# Antibody variants against nuclear transport factor 2B

Target, nuclear transport factor 2B: MDADALAKAFVEHYYTTFDNNRAGLVNLYQDSSLLTFEGQKIQGAQNIVAKLTSLPFNQCLHSITTVDCQPSSAPNGMLVFVSGNLQLAGEQHALKFSQMFHLLPTPQGSYYVSNDIFRLNYA

Starting antibody Fv, numbered sequentially along each chain: VH: QVQLVQSGAEVKKPGASVKVSCKASGYTFTDHGINWVRQAPGQGLEWMGWINPYNGNTDYAQKVQGRVTMTADTSTSTAYMDLRSLRSDDTAVYYCARNYKDLDYDYIDVWGQGTTVTVSS VL: DIVMTQTPLSLSVTPGQPASISCKSSQSLLYLYRKNALYWYLQKPGQPPQLLIYEASNRFSGVPDRFSGSGSGTDFTLKISRVEAEDVGIYYCMQDRRRPDTFGQGTKVEIK

The predicted pose of the binder on its target:
Amino acid sequence: MDADALAKAFVEHYYTTFDNNRAGLVNLYQDSSLLTFEGQKIQGAQNIVAKLTSLPFNQCLHSITTVDCQPSSAPNGMLVFVSGNLQLAGEQHALKFSQMFHLLPTPQGSYYVSNDIFRLNYA
Amino acid sequence: QVQLVQSGAEVKKPGASVKVSCKASGYTFTDHGINWVRQAPGQGLEWMGWINPYNGNTDYAQKVQGRVTMTADTSTSTAYMDLRSLRSDDTAVYYCARNYKDLDYDYIDVWGQGTTVTVSS
Amino acid sequence: DIVMTQTPLSLSVTPGQPASISCKSSQSLLYLYRKNALYWYLQKPGQPPQLLIYEASNRFSGVPDRFSGSGSGTDFTLKISRVEAEDVGIYYCMQDRRRPDTFGQGTKVEIK
């Protein structure tokens, strides 16, 4: 499976899980994982998912516009850059966002998020 | 040369229905939304609802929920607003208005000329 | 529903003089979006409304630069630096942050 196809499959799974079963994202992070969310740094799978579930995003839908990927300098690592829209329930206008993932392989042949940077984009 | 042209004035009795048409030209009809806004004589503007012509999704103001149906015919580039069980306080000028939307902008920019609906016994 | 309150409701202006209209919303129009969902419309006599200002401060295409919008959150202002005869009509603020879209009561601007 080429890197582009892998990145797109990961992104689809990530945002589907975020929108439908956010607590399930804990399985995509590890204790070493670092999230920067709008400038706030959070380390560890449990802390990261606690942050994401505490957001005022009770019902939301991610719509992906672009997915770019590159191999990282880490063995079999991938950098994934996503841009798109985030629609919140009760809000008329969607939010524009960008997100970067650094994916590293697991022993089981899957990937986990080592680094994660999320930004709401201003016009 | 974006234009919204509405059907002519209507006089109705209480309990009847009215269907106002709004024909769009000068743009791709399915790319932008259509709002319906009314204005009672001497009064301000009241939003009634919206339709996405691409997929037919609608959202209605609570005050008219259950009495209004908004539709779009993509083959004729025409939006319709059907208001049922008319009451005297439905007397107003009814406007359709384009909700321009792209990646950067989301606003109501072009209005039809208005359709006067008079409900009287 | 978000309530929009305009002041004054009527304004009589000598040609060439400035005018200022206030609009206050019952809820912030600047939530997580970082943009204010606030718009100004002019309805000239016998005409449908026309867009003047979007996102609180941006002039719509073709709108003269004597019109300016300002404010954020819940307090907004439309200013006309020099009122002209063609500016006569009713001015409305409108919000589209949360449905239903709601309008202020309108401010009637007349030339004296």
């Amino acid at each position: 499976m080429d890197a582009d196809a892998l990145a797109k499959a990961f992104v689809e799974h990530y945002y589907t899980t975020f929108d439908n079963n956010r607590a399930g994202l804990v399985n995509l992070y590890q204790d070493s994982s670092l999230l920067t969310f709008e400038g706030q740094k959070i380390q560890g799978a449990q802390n990261i998912v606690a942050k994401l579930t505490s957001l005022p995003f009770n019902q939301c839908l991610h719509s992906i516009t672009t997915v770019d990927c590159q191999p990282s300098s880490a063995p079999n690592g991938m950098l994934v850059f996503v841009s798109g829209n985030l629609q919140l329930a009760g809000e008329q206008h969607a939010l524009k966002f960008s997100q970067m993932f650094h994916l590293l392989p697991t022993p089981q042949g899957s990937y986990y998020v080592s680094n994660d940077i999320f930004r709401l984009n201003y016009a | 040369q974006v234009q919204l042209v509405q059907s002519g004035a209507e006089v109705k009795k209480p309990g009847a229905s009215v269907k106002v048409s709004c024909k769009a030209s000068g743009y791709t009809f399915t790319d932008h939304g259509i709002n319906w806004v009314r204005q009672a004589p001497g009064q301000g503007l009241e939003w009634m609802g919206w339709i996405n012509p691409y997929n037919g999704n609608t959202d209605y103001a609570q005050k008219v929920q259950g009495r209004v149906t908004m539709t779009a015919d993509t083959s004729t580039s025409t939006a319709y607003m059907d208001l049922r069980s008319l009451r005297s306080d439905d007397t107003a000028v009814y406007y359709c208005a384009r909700n321009y939307k792209d990646l950067d902008y989301d606003y109501i920019d072009v209005w039809g000329q208005g359709t006067t609906v008079t409900v009287s016994s | 529903d978000i309530v929009m309150t305009q002041t004054p409701l009527s304004l009589s202006v000598t040609p060439g003089q400035p005018a200022s209209i206030s609009c206050k919303s019952s809820q912030s129009l600047l939530y997580l979006y970082r943009k204010n969902a606030l718009y100004w419309y002019l309805q000239k006599p016998g005409q449908p409304p026309q867009l003047l200002i979007y996102e609180a401060s941006n002039r719509f295409s073709g709108v003269p630069d004597r019109f300016s919008g300002s404010g954020s959150g819940t307090d907004f202002t439309l200013k006309i630096s020099r009122v002209e005869a063609e500016d006569v009509g009713i001015y409305y603020c409108m919000q589209d942050r949360r449905r239903p879209d709601t309008f202020g009561q309108g401010t009637k601007v007349e030339i004296k």

All structures and binding effects here come from computation rather than measurement.

## Variant 1

Q: Light-chain Y33 in CDR-L1 rests against target H93 and L95. What does Y33F do?

A: It is expected to hurt. No reliable pose emerges to show why, though the lost hydroxyl suggests that polarity matters here.

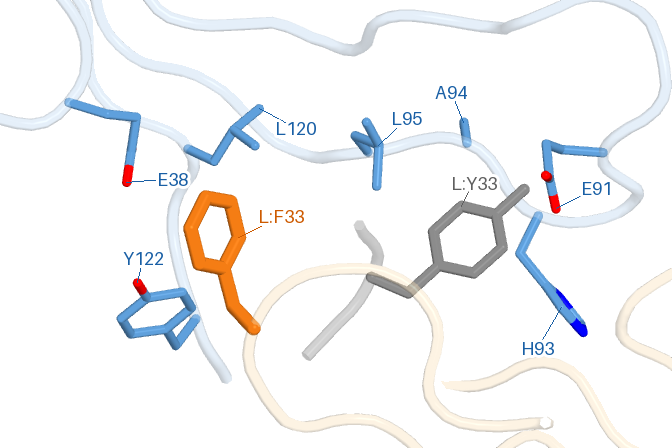
Light-chain Y33F overlaid on the earlier pose, with the old side chain gray, the new orange, and target E38, E91, H93, A94, L95, L120 and Y122 blue. Each close-up shows one of several predicted models, with close polar atoms joined by dashes; the discussion ignores those that don't recur across predictions.

## Variant 2

Q: Light-chain D96 in CDR-L3 hydrogen-bonds to target Q92 and H93 through its backbone, while its side chain bonds to and touches H93. How does D96N fare?

A: This swap is predicted to destabilize the complex. The pose is uncertain, but asparagine is similar in size, so H93 may prefer a charged acceptor.

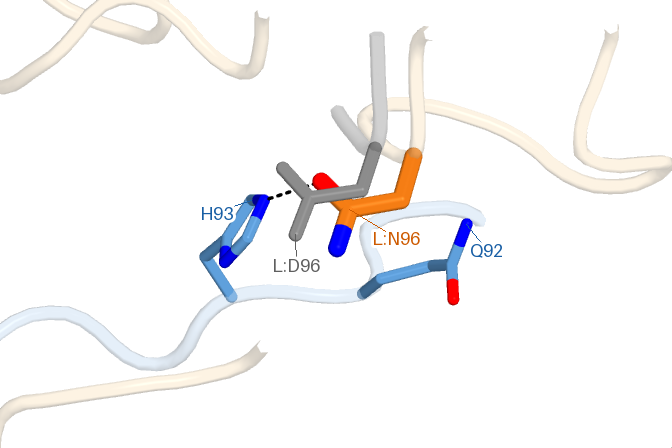
Light-chain D96N with target Q92 and H93.

## Variant 3

Q: Light-chain D101 in CDR-L3 hydrogen-bonds to target Q92. What follows from D101G?

A: Glycine is expected to hurt. Its contacts cannot be assigned with confidence, but it has no side chain to offer Q92 and may loosen the loop.

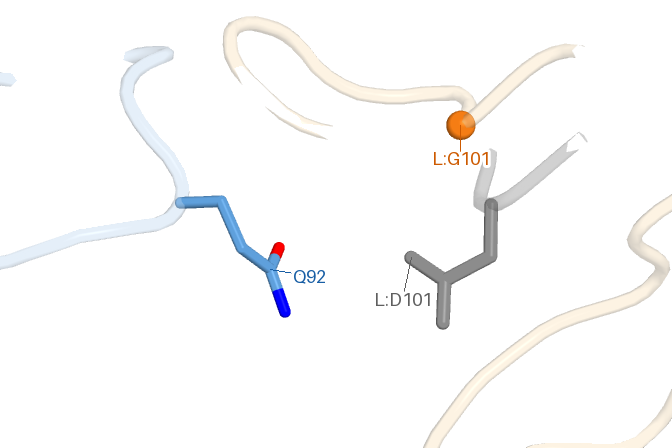
Light-chain D101G with target Q92.

## Variant 4

Q: Heavy-chain L103 in CDR-H3 hydrogen-bonds through its backbone to target K96. What about L103D?

A: Aspartate is predicted to stabilize the complex and enters the working design. The backbone bond remains. Elsewhere, light-chain Y31 gains a hydrogen bond to the target backbone at H93, while light-chain R98 loses one at G90. A negative charge near the lysine plausibly contributes, although no new salt bridge appears.

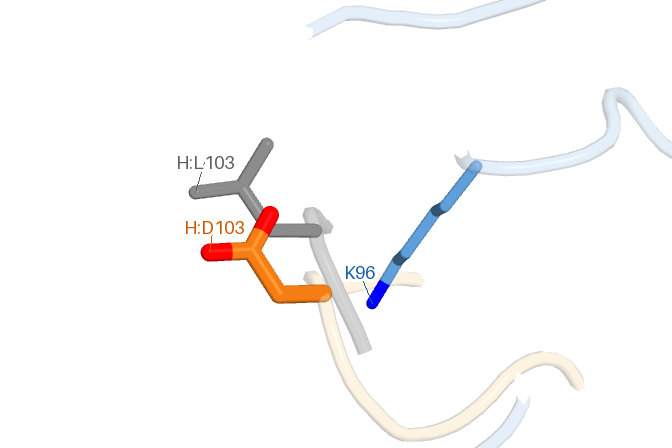
Heavy-chain L103D with target K96.

## Variant 5

Q: Heavy-chain D106 in CDR-H3 lies against target H93 and hydrogen-bonds to it. Does D106S matter?

A: Predicted stability is about the same, and the working design keeps aspartate. Serine only grazes H93, and light-chain Y31 loses its bond to that residue's backbone, suggesting that these contacts add little.

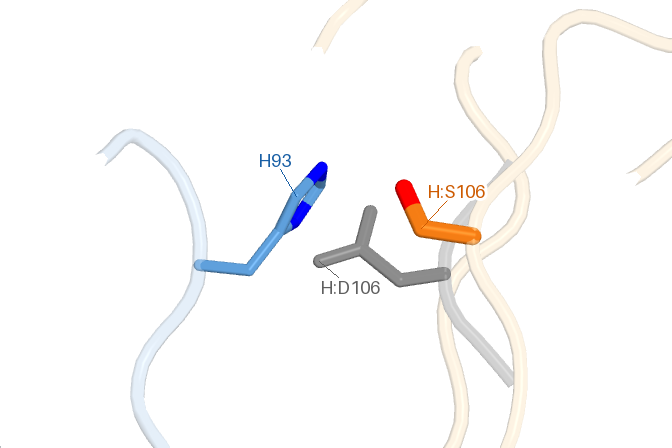
Heavy-chain D106S with target H93.

## Variant 6

Q: Light-chain R97 in CDR-L3 forms a salt bridge with target E91 and a backbone-to-backbone hydrogen bond with Q92. What happens with R97S?

A: The swap is expected to hurt badly. The model settles on no dependable pose, but a short, neutral serine cannot replace the salt bridge, which is the likely cost.

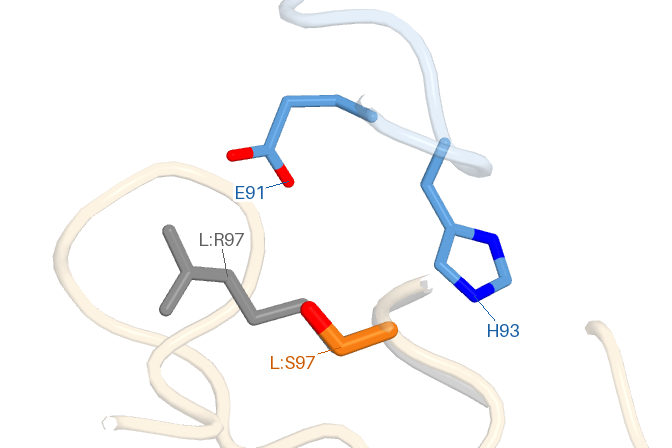
Light-chain R97S with target E91 and H93.

## Variant 7

Q: Light-chain R99 in CDR-L3 leans on target Q92 and hydrogen-bonds to it in the working design. How does R99Q compare?

A: It is predicted to destabilize the complex greatly, and the pose is unresolved. Glutamine can still form hydrogen bonds, so arginine's reach or charge may be what counts.

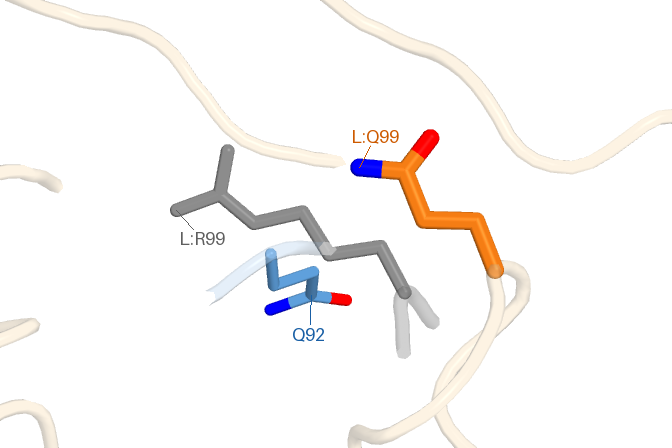
Light-chain R99Q with target Q92.

## Variant 8

Q: Light-chain D101 still hydrogen-bonds to target Q92. What does D101T bring?

A: Threonine is expected to hurt severely. There is no trustworthy pose to inspect, but the glycine and threonine results together suggest a need for the carboxylate.

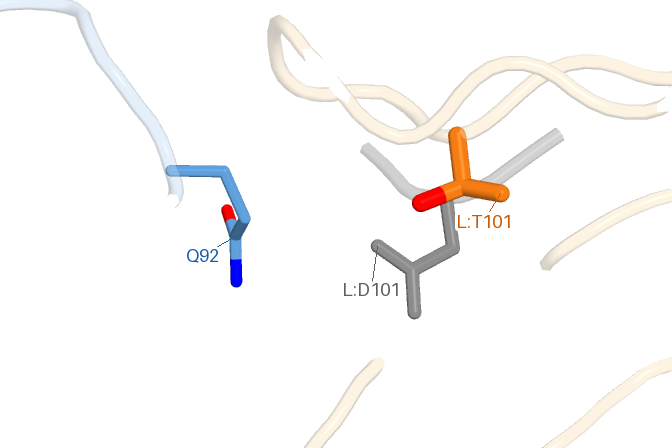
Light-chain D101T with target Q92.

## Variant 9

Q: In the working design, light-chain Y33 now sits against target L120 and Y122. What is the effect of Y33D?

A: It is expected to help, and the working design adopts it. Aspartate contacts target L95, while light-chain Y31 loses its bond to the target's H93 backbone. These contacts do not explain the gain. Given the phenylalanine result, the position may value polarity over an aromatic ring.

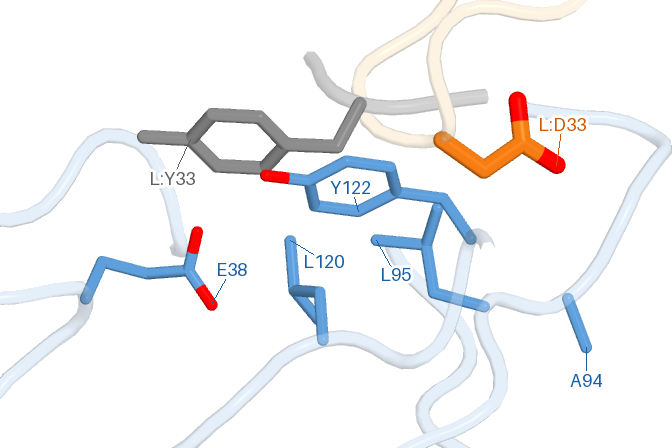
Light-chain Y33D with target E38, A94, L95, L120 and Y122.

## Variant 10

Q: Light-chain A37 in CDR-L1 scarcely reaches target H93. Where does A37Y lead?

A: Tyrosine is predicted to stabilize the complex substantially and joins the working design. It packs against H93, probably filling space that alanine leaves empty. That apparently outweighs the loss of packing on H93 by light-chain Y31 and D96, and of a salt bridge between heavy-chain D104 and target K96.

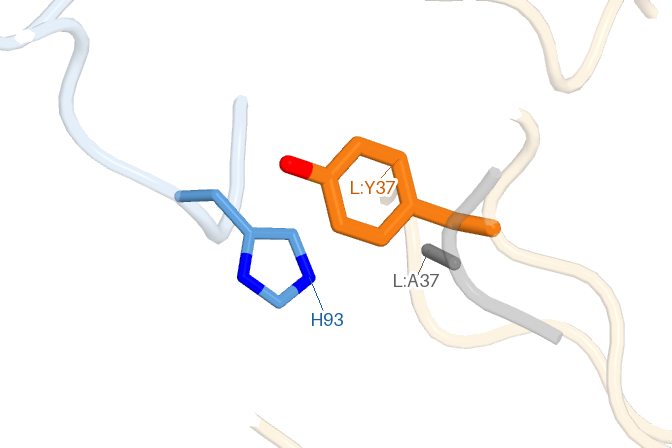
Light-chain A37Y with target H93.

## Variant 11

Q: Light-chain Y31 in CDR-L1 lies across target L88, E91 and L95. How does Y31M do?

A: The swap is expected to hurt. Methionine touches target E91, H93 and L95. Light-chain L32 gains contact with target P56 and F57, while light-chain R98 stops packing against E91. A flexible chain may fit this patch less well than a broad ring that reaches L88.

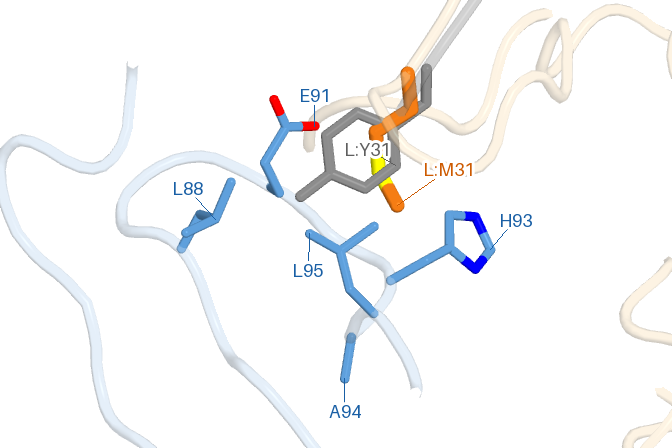
Light-chain Y31M with target L88, E91, H93, A94 and L95.

## Variant 12

Q: Light-chain R99 retains its packing and hydrogen bond with target Q92. What comes of R99L?

A: Leucine is predicted to destabilize the complex. It preserves the packing but loses the bond. With glutamine also falling short, the position seems to favor a long, charged hydrogen-bond donor.

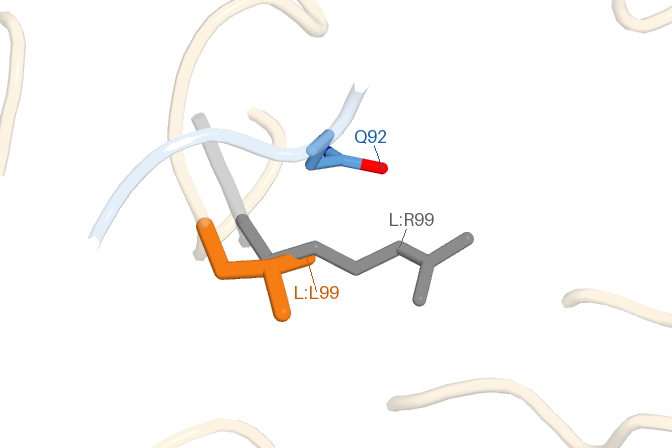
Light-chain R99L with target Q92.

## Variant 13

Q: Light-chain Y31 still covers target L88, E91 and L95. What about Y31N?

A: This is expected to hurt considerably. Asparagine merely brushes target E91, H93 and L95. Methionine's milder penalty suggests that bulk and nonpolar surface matter here, as would suit the neighboring leucines.

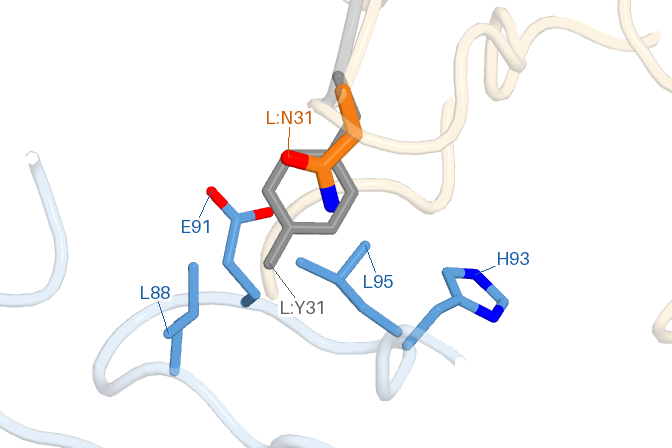
Light-chain Y31N with target L88, E91, H93 and L95.

## Variant 14

Q: Light-chain R97 pairs its charge with target E91 and its backbone with Q92. What does R97H do?

A: It is predicted to destabilize the complex sharply. Histidine loses both interactions and only skims target Q92 and H93. Light-chain Y31 loses packing on target L88, light-chain R98 its packing on E91, and light-chain R99 its bond to Q92. Heavy-chain D104 regains its salt bridge to target K96, and light-chain Y31 its packing and hydrogen bond with H93, without making up the difference. As with serine, the likely problem is a shorter, largely neutral side chain facing an acid.

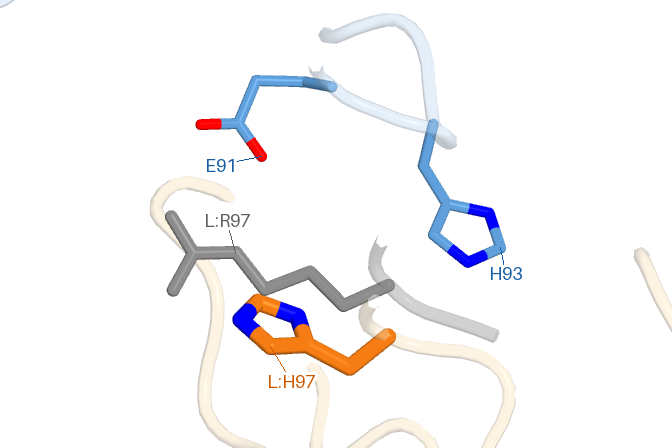
Light-chain R97H with target E91 and H93.

## Variant 15

Q: Light-chain R98 in CDR-L3 presses against target E91 and forms a salt bridge with it. How does R98N turn out?

A: Asparagine is expected to hurt a great deal. It makes only glancing contact with target E91 and Q92. Light-chain D96 loses its side-chain bond to target H93, and the backbone bond to Q92 from light-chain R97 gives way to one from light-chain R99. Light-chain Y31 trades target L88 for H93. The salt bridge probably holds the loop in place as well as attracting E91.

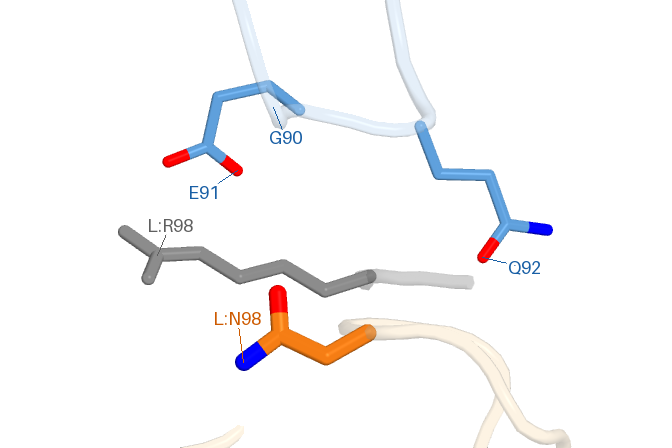
Light-chain R98N with target G90, E91 and Q92.

## What the predictions favor

The best design overall carries heavy-chain L103D + light-chain Y33D + light-chain A37Y. Together, these swaps are predicted to stabilize the complex greatly relative to the start, and the interface is modelled with confidence.

Final sequence: VH: QVQLVQSGAEVKKPGASVKVSCKASGYTFTDHGINWVRQAPGQGLEWMGWINPYNGNTDYAQKVQGRVTMTADTSTSTAYMDLRSLRSDDTAVYYCARNYKDDDYDYIDVWGQGTTVTVSS VL: DIVMTQTPLSLSVTPGQPASISCKSSQSLLYLDRKNYLYWYLQKPGQPPQLLIYEASNRFSGVPDRFSGSGSGTDFTLKISRVEAEDVGIYYCMQDRRRPDTFGQGTKVEIK

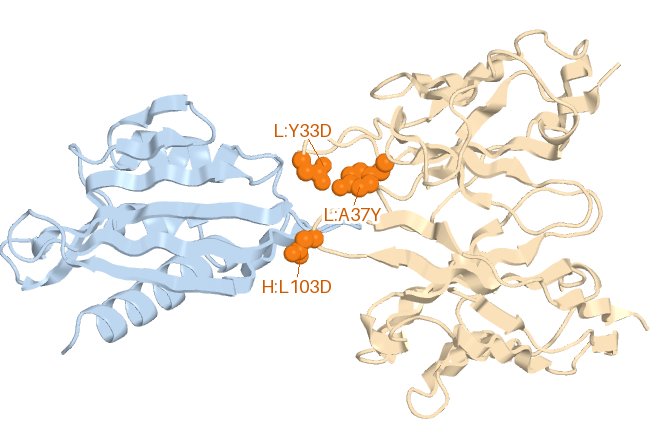
The whole final complex, with the target pale blue, the binder pale orange, and side chains that differ from the start as orange spheres.

The predictions favor a binder whose CDR-L3 grips the target's E91–H93 loop with charged side chains. Light-chain R97 and R98 supply long, positive partners for E91, light-chain R99 and D101 hydrogen-bond to Q92, and light-chain D96 bonds to Q92 and H93.

Around that core, they favor large aromatic residues at light-chain 37, against target H93, and at light-chain 31, across target L88, E91 and L95. Aspartate is preferred at light-chain 33 and at heavy-chain 103, near target K96. Heavy-chain 106 accepts aspartate or serine.

The swaps to avoid, on these predictions, are those that neutralize or shorten the charged CDR-L3 residues, remove the ring at light-chain 31, or put phenylalanine at light-chain 33.